# A nanobody against creatinine amidohydrolase, mutation by mutation

The target was creatinine amidohydrolase from Alphaproteobacteria, an enzyme that converts creatinine to creatine. The site considered here spanned several helices and nearby loops, including the start of the chain.

Target sequence, possibly a single domain: MTNKQRRVWWGDFKAADFASIDPEATIAVIPVAAIEQHGPHLPVSTDLTIMEGILAEVFAQLPENLDARFLPIQAVGKSDEHIHAPGTLSLPANMLVDAWTELGASIARAGIRKFVFVTSHGGNEEVMGIVSRELRVRFGAMSVRSSWGRFGHPDDLYPAREIQLGIHGGDVETSLMLHFRPELVDMAKAQDFTSSFERAESAFDQLRSHGPHGFSWIASDLNPHGVVGNAAVATAEKGRLTATLQAKGFVRLLQDIRKARLADWIV

Starting nanobody, 117 residues: QLQLVESGGGLVQAGGSMRLSCAASGFISGVIMGWHRQAPGKQRELVAKILNEFTNYDDSVKGRFTISRDNTKNTVYLQMNSLKVEDTAVYYCAAEVVRIGGTQRYWGQGTQVTVSS

The two are predicted to dock like this:
Amino acid sequence: MTNKQRRVWWGDFKAADFASIDPEATIAVIPVAAIEQHGPHLPVSTDLTIMEGILAEVFAQLPENLDARFLPIQAVGKSDEHIHAPGTLSLPANMLVDAWTELGASIARAGIRKFVFVTSHGGNEEVMGIVSRELRVRFGAMSVRSSWGRFGHPDDLYPAREIQLGIHGGDVETSLMLHFRPELVDMAKAQDFTSSFERAESAFDQLRSHGPHGFSWIASDLNPHGVVGNAAVATAEKGRLTATLQAKGFVRLLQDIRKARLADWIV
Amino acid sequence: QLQLVESGGGLVQAGGSMRLSCAASGFISGVIMGWHRQAPGKQRELVAKILNEFTNYDDSVKGRFTISRDNTKNTVYLQMNSLKVEDTAVYYCAAEVVRIGGTQRYWGQGTQVTVSS
Repeated sequence: MTNKQRRVWWGDFKAADFASIDPEATIAVIPVAAIEQHGPHLPVSTDLTIMEGILAEVFAQLPENLDARFLPIQAVGKSDEHIHAPGTLSLPANMLVDAWTELGASIARAGIRKFVFVTSHGGNEEVMGIVSRELRVRFGAMSVRSSWGRFGHPDDLYPAREIQLGIHGGDVETSLMLHFRPELVDMAKAQDFTSSFERAESAFDQLRSHGPHGFSWIASDLNPHGVVGNAAVATAEKGRLTATLQAKGFVRLLQDIRKARLADWIV
Repeated sequence: QLQLVESGGGLVQAGGSMRLSCAASGFISGVIMGWHRQAPGKQRELVAKILNEFTNYDDSVKGRFTISRDNTKNTVYLQMNSLKVEDTAVYYCAAEVVRIGGTQRYWGQGTQVTVSS
């Protein structure tokens, strides 16, 4: 008889449920998000809301034999590129490195040696990289850095320009929000928010706003509304299809992590 | 906050069919919707749940019960076929919403299903 009411949240386990951890089987997932401006059409909770929504779809698909334990969502991250807008919350990078490393240390005390950081916000990625390496060094852990966008987008759903350049509050994020929390989206204020740097890019041989030689912008450098992307064409159906693909990809990543053994690669 | 109202329960003969409905007071797209049941003297147990195209069923009802949803009506259905006396229970609609530190669950008041031999 299969029990469909499985525990997925760290906080739903009792202390005794951590006494017999198999370090090759149990995976700790650390979801990290943000509270930051997302233009006139999206709430400051957009990254947090997307994290909540895609996690619900992950939980619906978890295999019964996969022991993944999800920490509480870290709702506030590093959002310095948005600090000029009211409602943005940002913590200093040094503080986040210390805090997330110590969360990892606490997880390691339970005997867990497989970690996954997953972000809904690009500004967290440098902090995640530092922390993930530290956990590998300090605890010998397999520590994985992930983001929803790295699992891709459904074929032909978004123009290549939008995937490349619609980096904040555009078609993808607005479509996801229309799927998860349409009551928080004001489509009357959604526009094709173009990037001022995209229009000036041809003047530069090597300099870019992202990629191998990206400069450290703040959002108002790129667009007066602090967003870039064509939010006006967003739909709930595109959001549904995008969320499904990304949640499925993350479940498959967890399955890969479950079977991976660092010892197998030390020859 | 989110209110859930079940309907469609009643008395049915073994081998018969019945459809339960759950009307939600708010938008259910992207929300995990489900049916649970509680037989006399037993704990409430999951029957089925649905999120988008993904469905999950308890083994005891697979092949006999089908969960579906109509997002335009904010309504979730449970089609119950080939009913057995063991299916007698109060059936509850549930909505599950992920938040920062956990999943919040909202319950309807329940509807009685009685299967007679």

All structures and binding outcomes here were computed, and none was measured. Residues are numbered sequentially along each chain, without an antibody numbering scheme, and CDR1, CDR2 and CDR3 are the nanobody's binding loops. Each variant was made from the running best. At first this was the starting nanobody, which could not be placed reliably on the target.

## The three binding loops

Changing Val98 to Phe in CDR3 was expected to hurt, and valine stayed. Neither version had a trustworthy position on the target, so contacts could not explain the result.

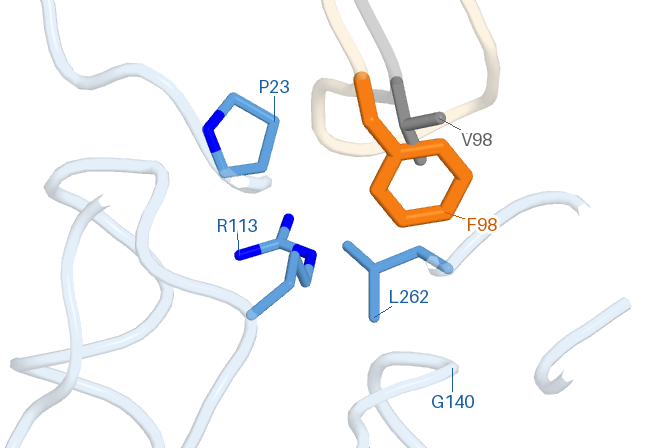
Val98 to Phe, with the old binder laid onto the new pose, the old side chain gray, the new one orange, and target Pro23, Arg113, Gly140 and Leu262 blue. Throughout, dashed lines are the polar contacts of just the one model drawn; the text follows the consensus of the predictions, so the two can differ.

Two CDR1 mutations, Phe27 to Tyr and Ser29 to Gly, were predicted to stabilize the complex and gave a new running best. The nanobody now had a defined pose. Tyr27 lay against target His179 and Pro182 and hydrogen-bonded to the His179 backbone, while Gly29 grazed target His179 and Phe180. Tyrosine adds a hydroxyl to the ring and glycine allows tighter turns, so either could have settled the loop.

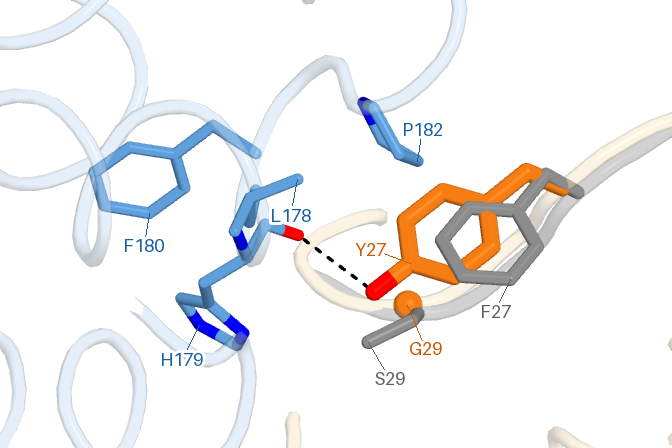
Phe27 to Tyr and Ser29 to Gly, near target Leu178, His179, Phe180 and Pro182.

Phe54 to Tyr in CDR2, with Gly101 to Ala in CDR3, was expected to help, and both were carried forward. Phe54 had rested on target Gln61 and Thr244, whereas tyrosine left Thr244 and added a hydrogen bond to Gln61. Gly101 had only brushed target Trp9 and Pro72, but alanine, with its methyl group, packed against the proline. Either gain might have accounted for the result.

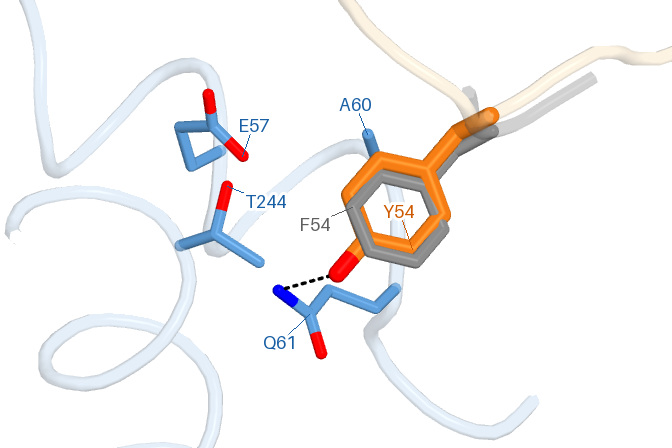
Phe54 to Tyr, among target Glu57, Ala60, Gln61 and Thr244.

## CDR3 and the surface around target Ile73

The variant with Ile100 to Leu and Ala101 to Tyr was predicted to destabilize the complex and was dropped. Ile100 had nestled against target Leu48, Ile73 and Ala75, with a backbone-to-backbone hydrogen bond to Ile73. Leucine, which branches farther from the backbone, kept everything except the Ala75 contact. Tyr101 met target Pro72 just as alanine had, so its bulk apparently bought nothing.

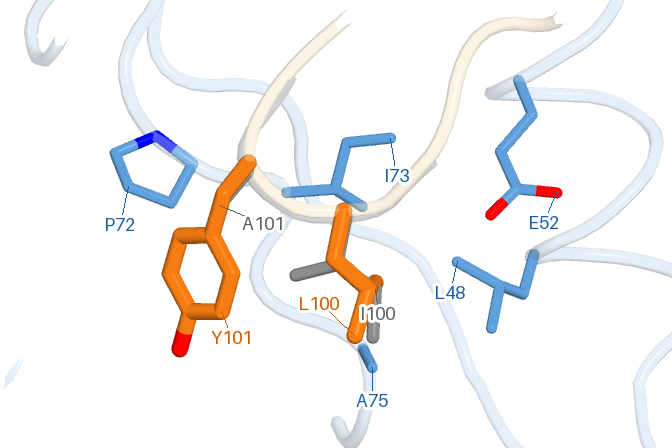
Ile100 to Leu and Ala101 to Tyr, beside target Leu48, Pro72, Ile73 and Ala75.

Combining Val98 to Ile with Ile100 to Arg was expected to hurt badly, and neither was kept. Val98 had sat among target Trp9, Glu52, Ala56 and Phe59, but the variant had no reliable pose. One plausible cause was the cost of putting a charge on the nonpolar surface that Ile100 had covered.

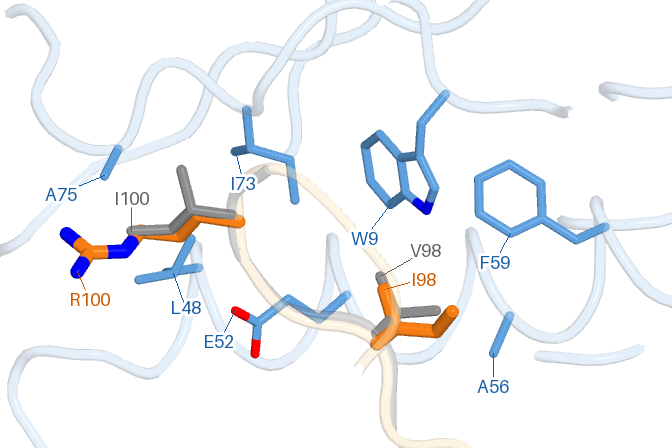
Val98 to Ile and Ile100 to Arg, with target Trp9, Leu48, Phe59 and Ile73.

For Val98 to Asp with Ile100 to Phe, the prediction was strong destabilization, leaving the running best unchanged. Again the nanobody could not be placed with confidence. Aspartate would have brought a negative charge into a largely hydrophobic patch beside target Glu52, and phenylalanine may have been too bulky to replace isoleucine.

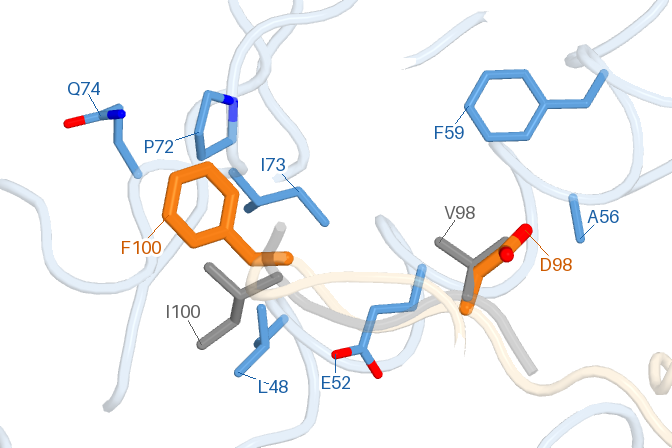
Val98 to Asp and Ile100 to Phe, laid onto the earlier design's pose, near target Leu48, Glu52, Phe59 and Ile73.

## CDR2 and CDR1 against the helices

Leu51 to Ala, alone in CDR2, was predicted to stabilize the complex and entered the running best. Leucine had leaned on target Ala56, Glu57 and Ala60, while alanine scarcely reached Ala60. Other contacts appeared, however. Binder Asn52 packed against target Glu57 and hydrogen-bonded to the backbone of target Arg240, and binder Gly30 formed a backbone hydrogen bond with target His179. The leucine had probably been propping the surfaces apart despite its own contacts.

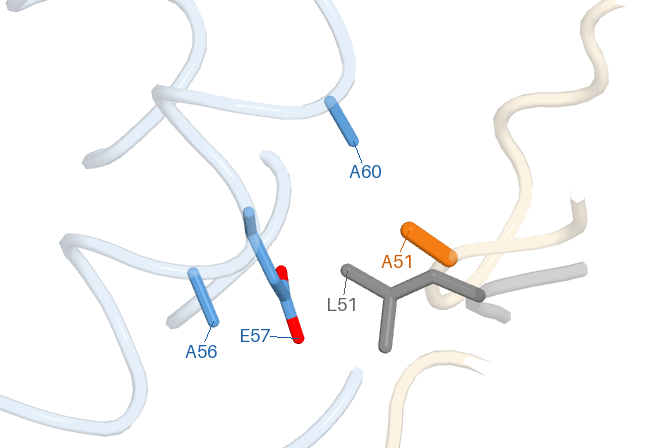
Leu51 to Ala, facing target Ala56, Glu57 and Ala60.

Gly30 to Ala in CDR1, paired with Ala101 to Phe, was expected to hurt severely and was discarded. Ala30 pressed on target His179 and Phe180 in place of glycine's backbone bond, and Phe101 hardly touched target Pro72. Binder Tyr27 recovered its hydrogen bond to His179 and binder Glu53 met target Thr244, but these gains did not compensate. Either enlarged side chain may have spoiled the fit.

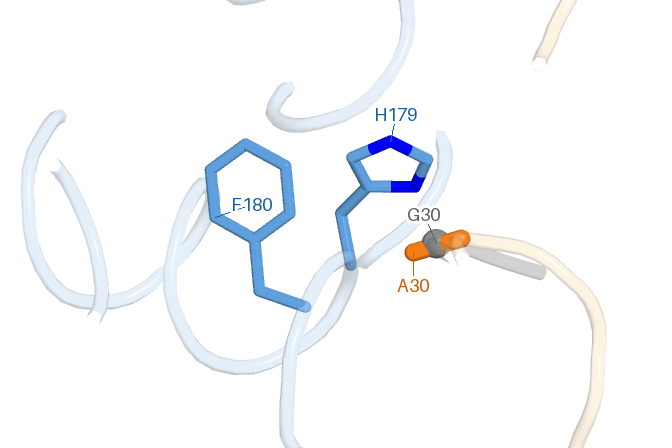
Gly30 to Ala, next to target His179 and Phe180.

## Around target Glu52, Arg181 and Arg240

Asp58 to Asn in CDR2 and Arg99 to Lys in CDR3 left predicted stability about the same and were not adopted. Position 58 lost its faint contacts with target Met1 and Asn3. Arg99 had formed a salt bridge with target Glu52 while lying near the like charge of target Arg181, whereas lysine only skimmed target Trp9, Glu52 and Ile73. Losing an attraction and a repulsion together may have evened out.

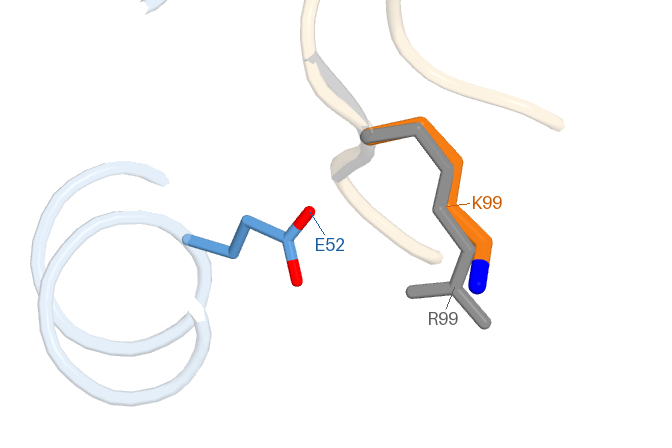
Arg99 to Lys, with target Glu52.

Glu53 to Asp in CDR2, together with Val98 to Ile, was expected to hurt, so the running best stood. Aspartate preserved the salt bridge to target Arg240, and isoleucine touched the same target residues as valine. Binder Arg99 even lost its unfavorable closeness to target Arg181. The contacts did not explain this outcome.

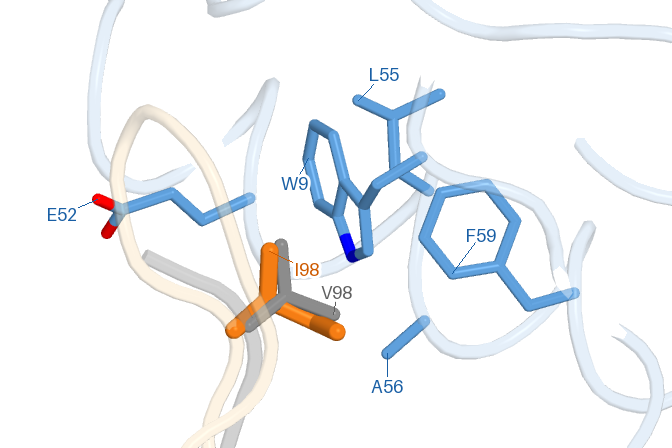
Val98 to Ile, among target Trp9, Glu52, Leu55, Ala56 and Phe59.

On its own, Gly30 to Trp was predicted to destabilize the complex greatly, and glycine remained. The backbone bond to target His179 disappeared as tryptophan settled against target Phe180 and Arg181 and hydrogen-bonded to the Phe180 backbone. Together with the Ala30 variant, this suggested that CDR1 fitted best with no side chain here.

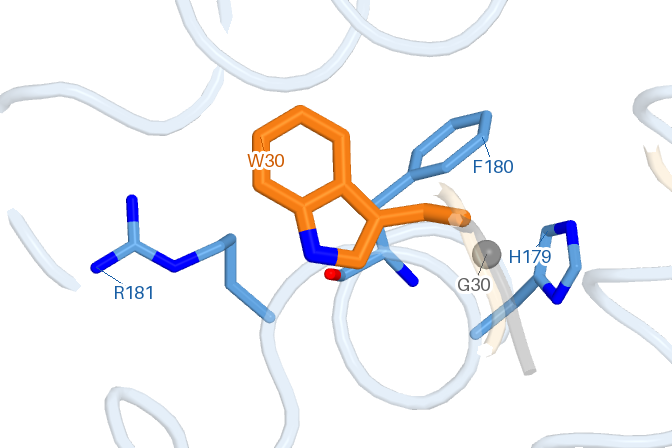
Gly30 to Trp, beside target His179, Phe180 and Arg181.

The CDR3 pair Glu96 to Ile and Arg99 to Tyr was expected to hurt a great deal and was set aside. Glu96 had hydrogen-bonded to target Gln5 and Arg99 had paired with target Glu52, but the variant had no dependable pose. Isoleucine's side chain cannot hydrogen-bond and tyrosine has no positive charge, so either loss, or the added ring, could have mattered.

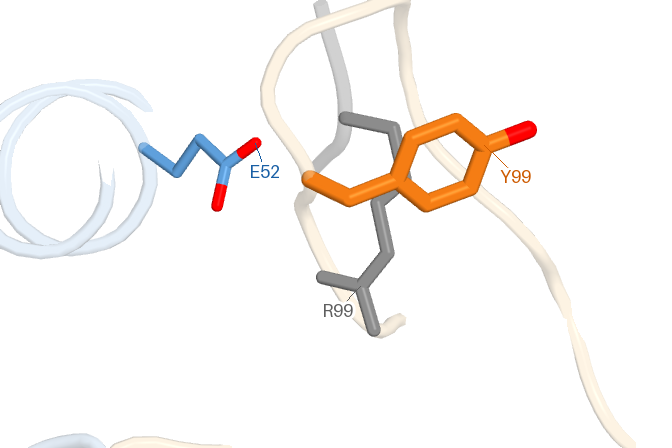
Arg99 to Tyr, laid onto the earlier design's pose, near target Glu52.

## Around target Gln61, Pro72 and His179

Tyr54 to Ala, with Arg105 to Glu in CDR3, was predicted to stabilize the complex, and this variant became the running best. By then Tyr54 only packed against target Gln61, without its earlier hydrogen bond, and alanine contacted both Ala60 and Gln61. Binder Ala51 gained contact with target Glu57, and Tyr27 bonded to the target His179 backbone as Gly30 let go. Position 105 barely reached target Gln5 with either charge. The smaller residue may have let CDR2 sit closer, although the charge reversal could also have contributed.

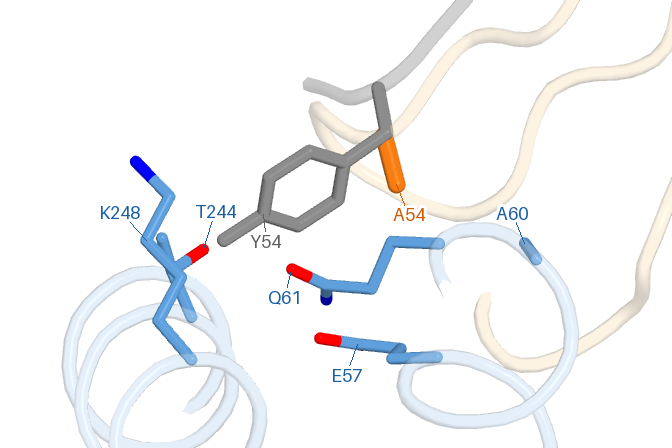
Tyr54 to Ala, with target Glu57, Ala60, Gln61 and Thr244.

Making Ala101 to Ile and Gly102 to Trp in CDR3 was expected to hurt, and neither was carried forward. Position 101 still rested on target Pro72, and position 102 still only grazed target Trp9. The extra bulk found no new partners, but the contacts showed no clear cause for the decline.

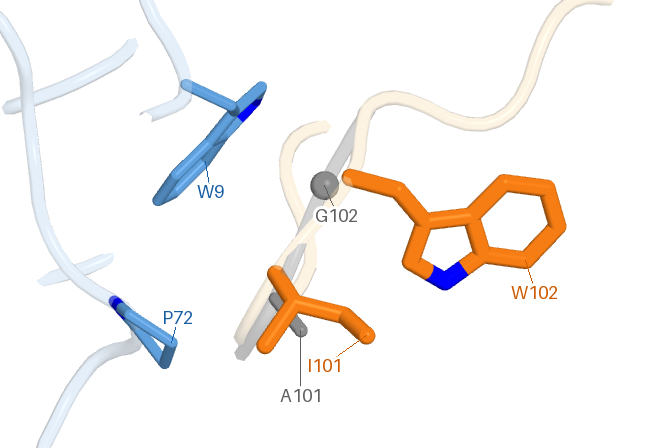
Ala101 to Ile and Gly102 to Trp, near target Trp9 and Pro72.

Asn52 to Thr and Ala54 to Lys, both in CDR2, were predicted to destabilize the complex sharply and were rejected. Asn52 had hydrogen-bonded to target Glu57, Arg240 and Thr244, a role suited to an amide that both donates and accepts. Threonine bonded only to Glu57, though it still touched Arg240. Lys54 lost target Gln61 and barely met Ala60, and binder Ala51 came away from Glu57. The broken network and the long lysine were both plausible causes.

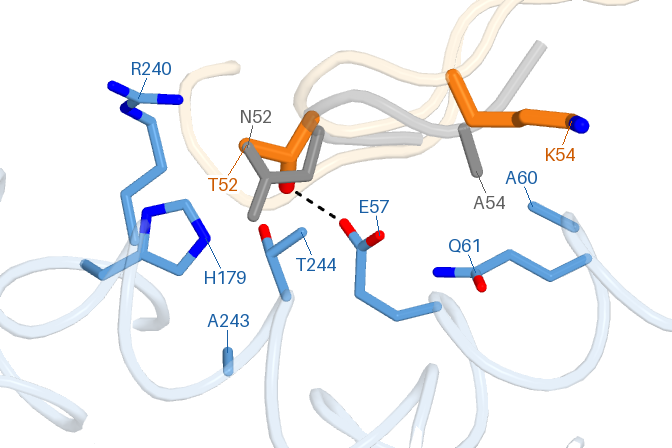
Asn52 to Thr and Ala54 to Lys, among target Glu57, Ala60, Gln61, Arg240 and Thr244.

Reverting Tyr27 to Phe and Ala101 to Gly was expected to hurt heavily, so the running best held. Lacking the hydroxyl, Phe27 lost target His179 and lay against Pro182 and Glu183, while Gly101 only brushed target Trp9 and Pro72. Binder Asn52 now bonded to target Glu57 through its backbone instead of its side chain. Salt bridges gained from binder Glu53 to target Lys248 and from binder Arg99 to target Glu52 did not offset these changes.

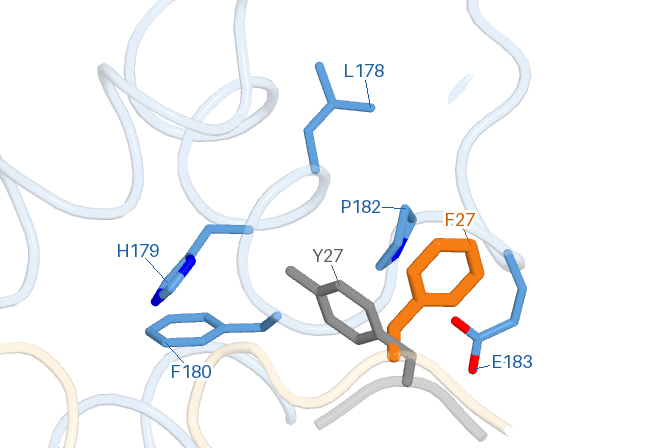
Tyr27 to Phe, near target His179, Phe180, Pro182 and Glu183.

## The whole interface

The best design overall carried Phe27 to Tyr, Ser29 to Gly, Leu51 to Ala, Phe54 to Ala, Gly101 to Ala and Arg105 to Glu. It was predicted to form a far more stable complex than the starting nanobody, with a confidently modelled interface.

Final sequence: QLQLVESGGGLVQAGGSMRLSCAASGYIGGVIMGWHRQAPGKQRELVAKIANEATNYDDSVKGRFTISRDNTKNTVYLQMNSLKVEDTAVYYCAAEVVRIAGTQEYWGQGTQVTVSS

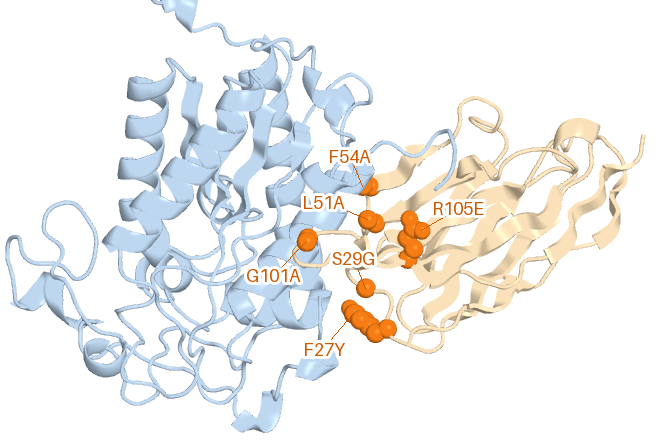
The final complex, with the target pale blue, the binder pale orange and the side chains that differ from the start as orange spheres.

In CDR3, the predictions favored modest hydrophobic side chains: Val98 against target Trp9, Ala56 and Phe59, Ile100 against target Leu48 and Ile73, and Ala101 on target Pro72. Binder Glu96 added a hydrogen bond to target Gln5. In CDR2, they favored small residues at 51 and 54, flanking the hydrogen-bonding amide of Asn52 and the salt bridge from Glu53 to target Arg240. In CDR1, they favored Tyr27 bonded to the target His179 backbone, with glycine at 30.

The predictions argued against bulk at binder positions 30, 51, 101 and 102, charge at 98 or 100, and disruption of the Asn52 network. The evidence was most direct at 30 and 51, where single mutations isolated the effect, while the other preferences were inferred mainly from paired mutations and contacts.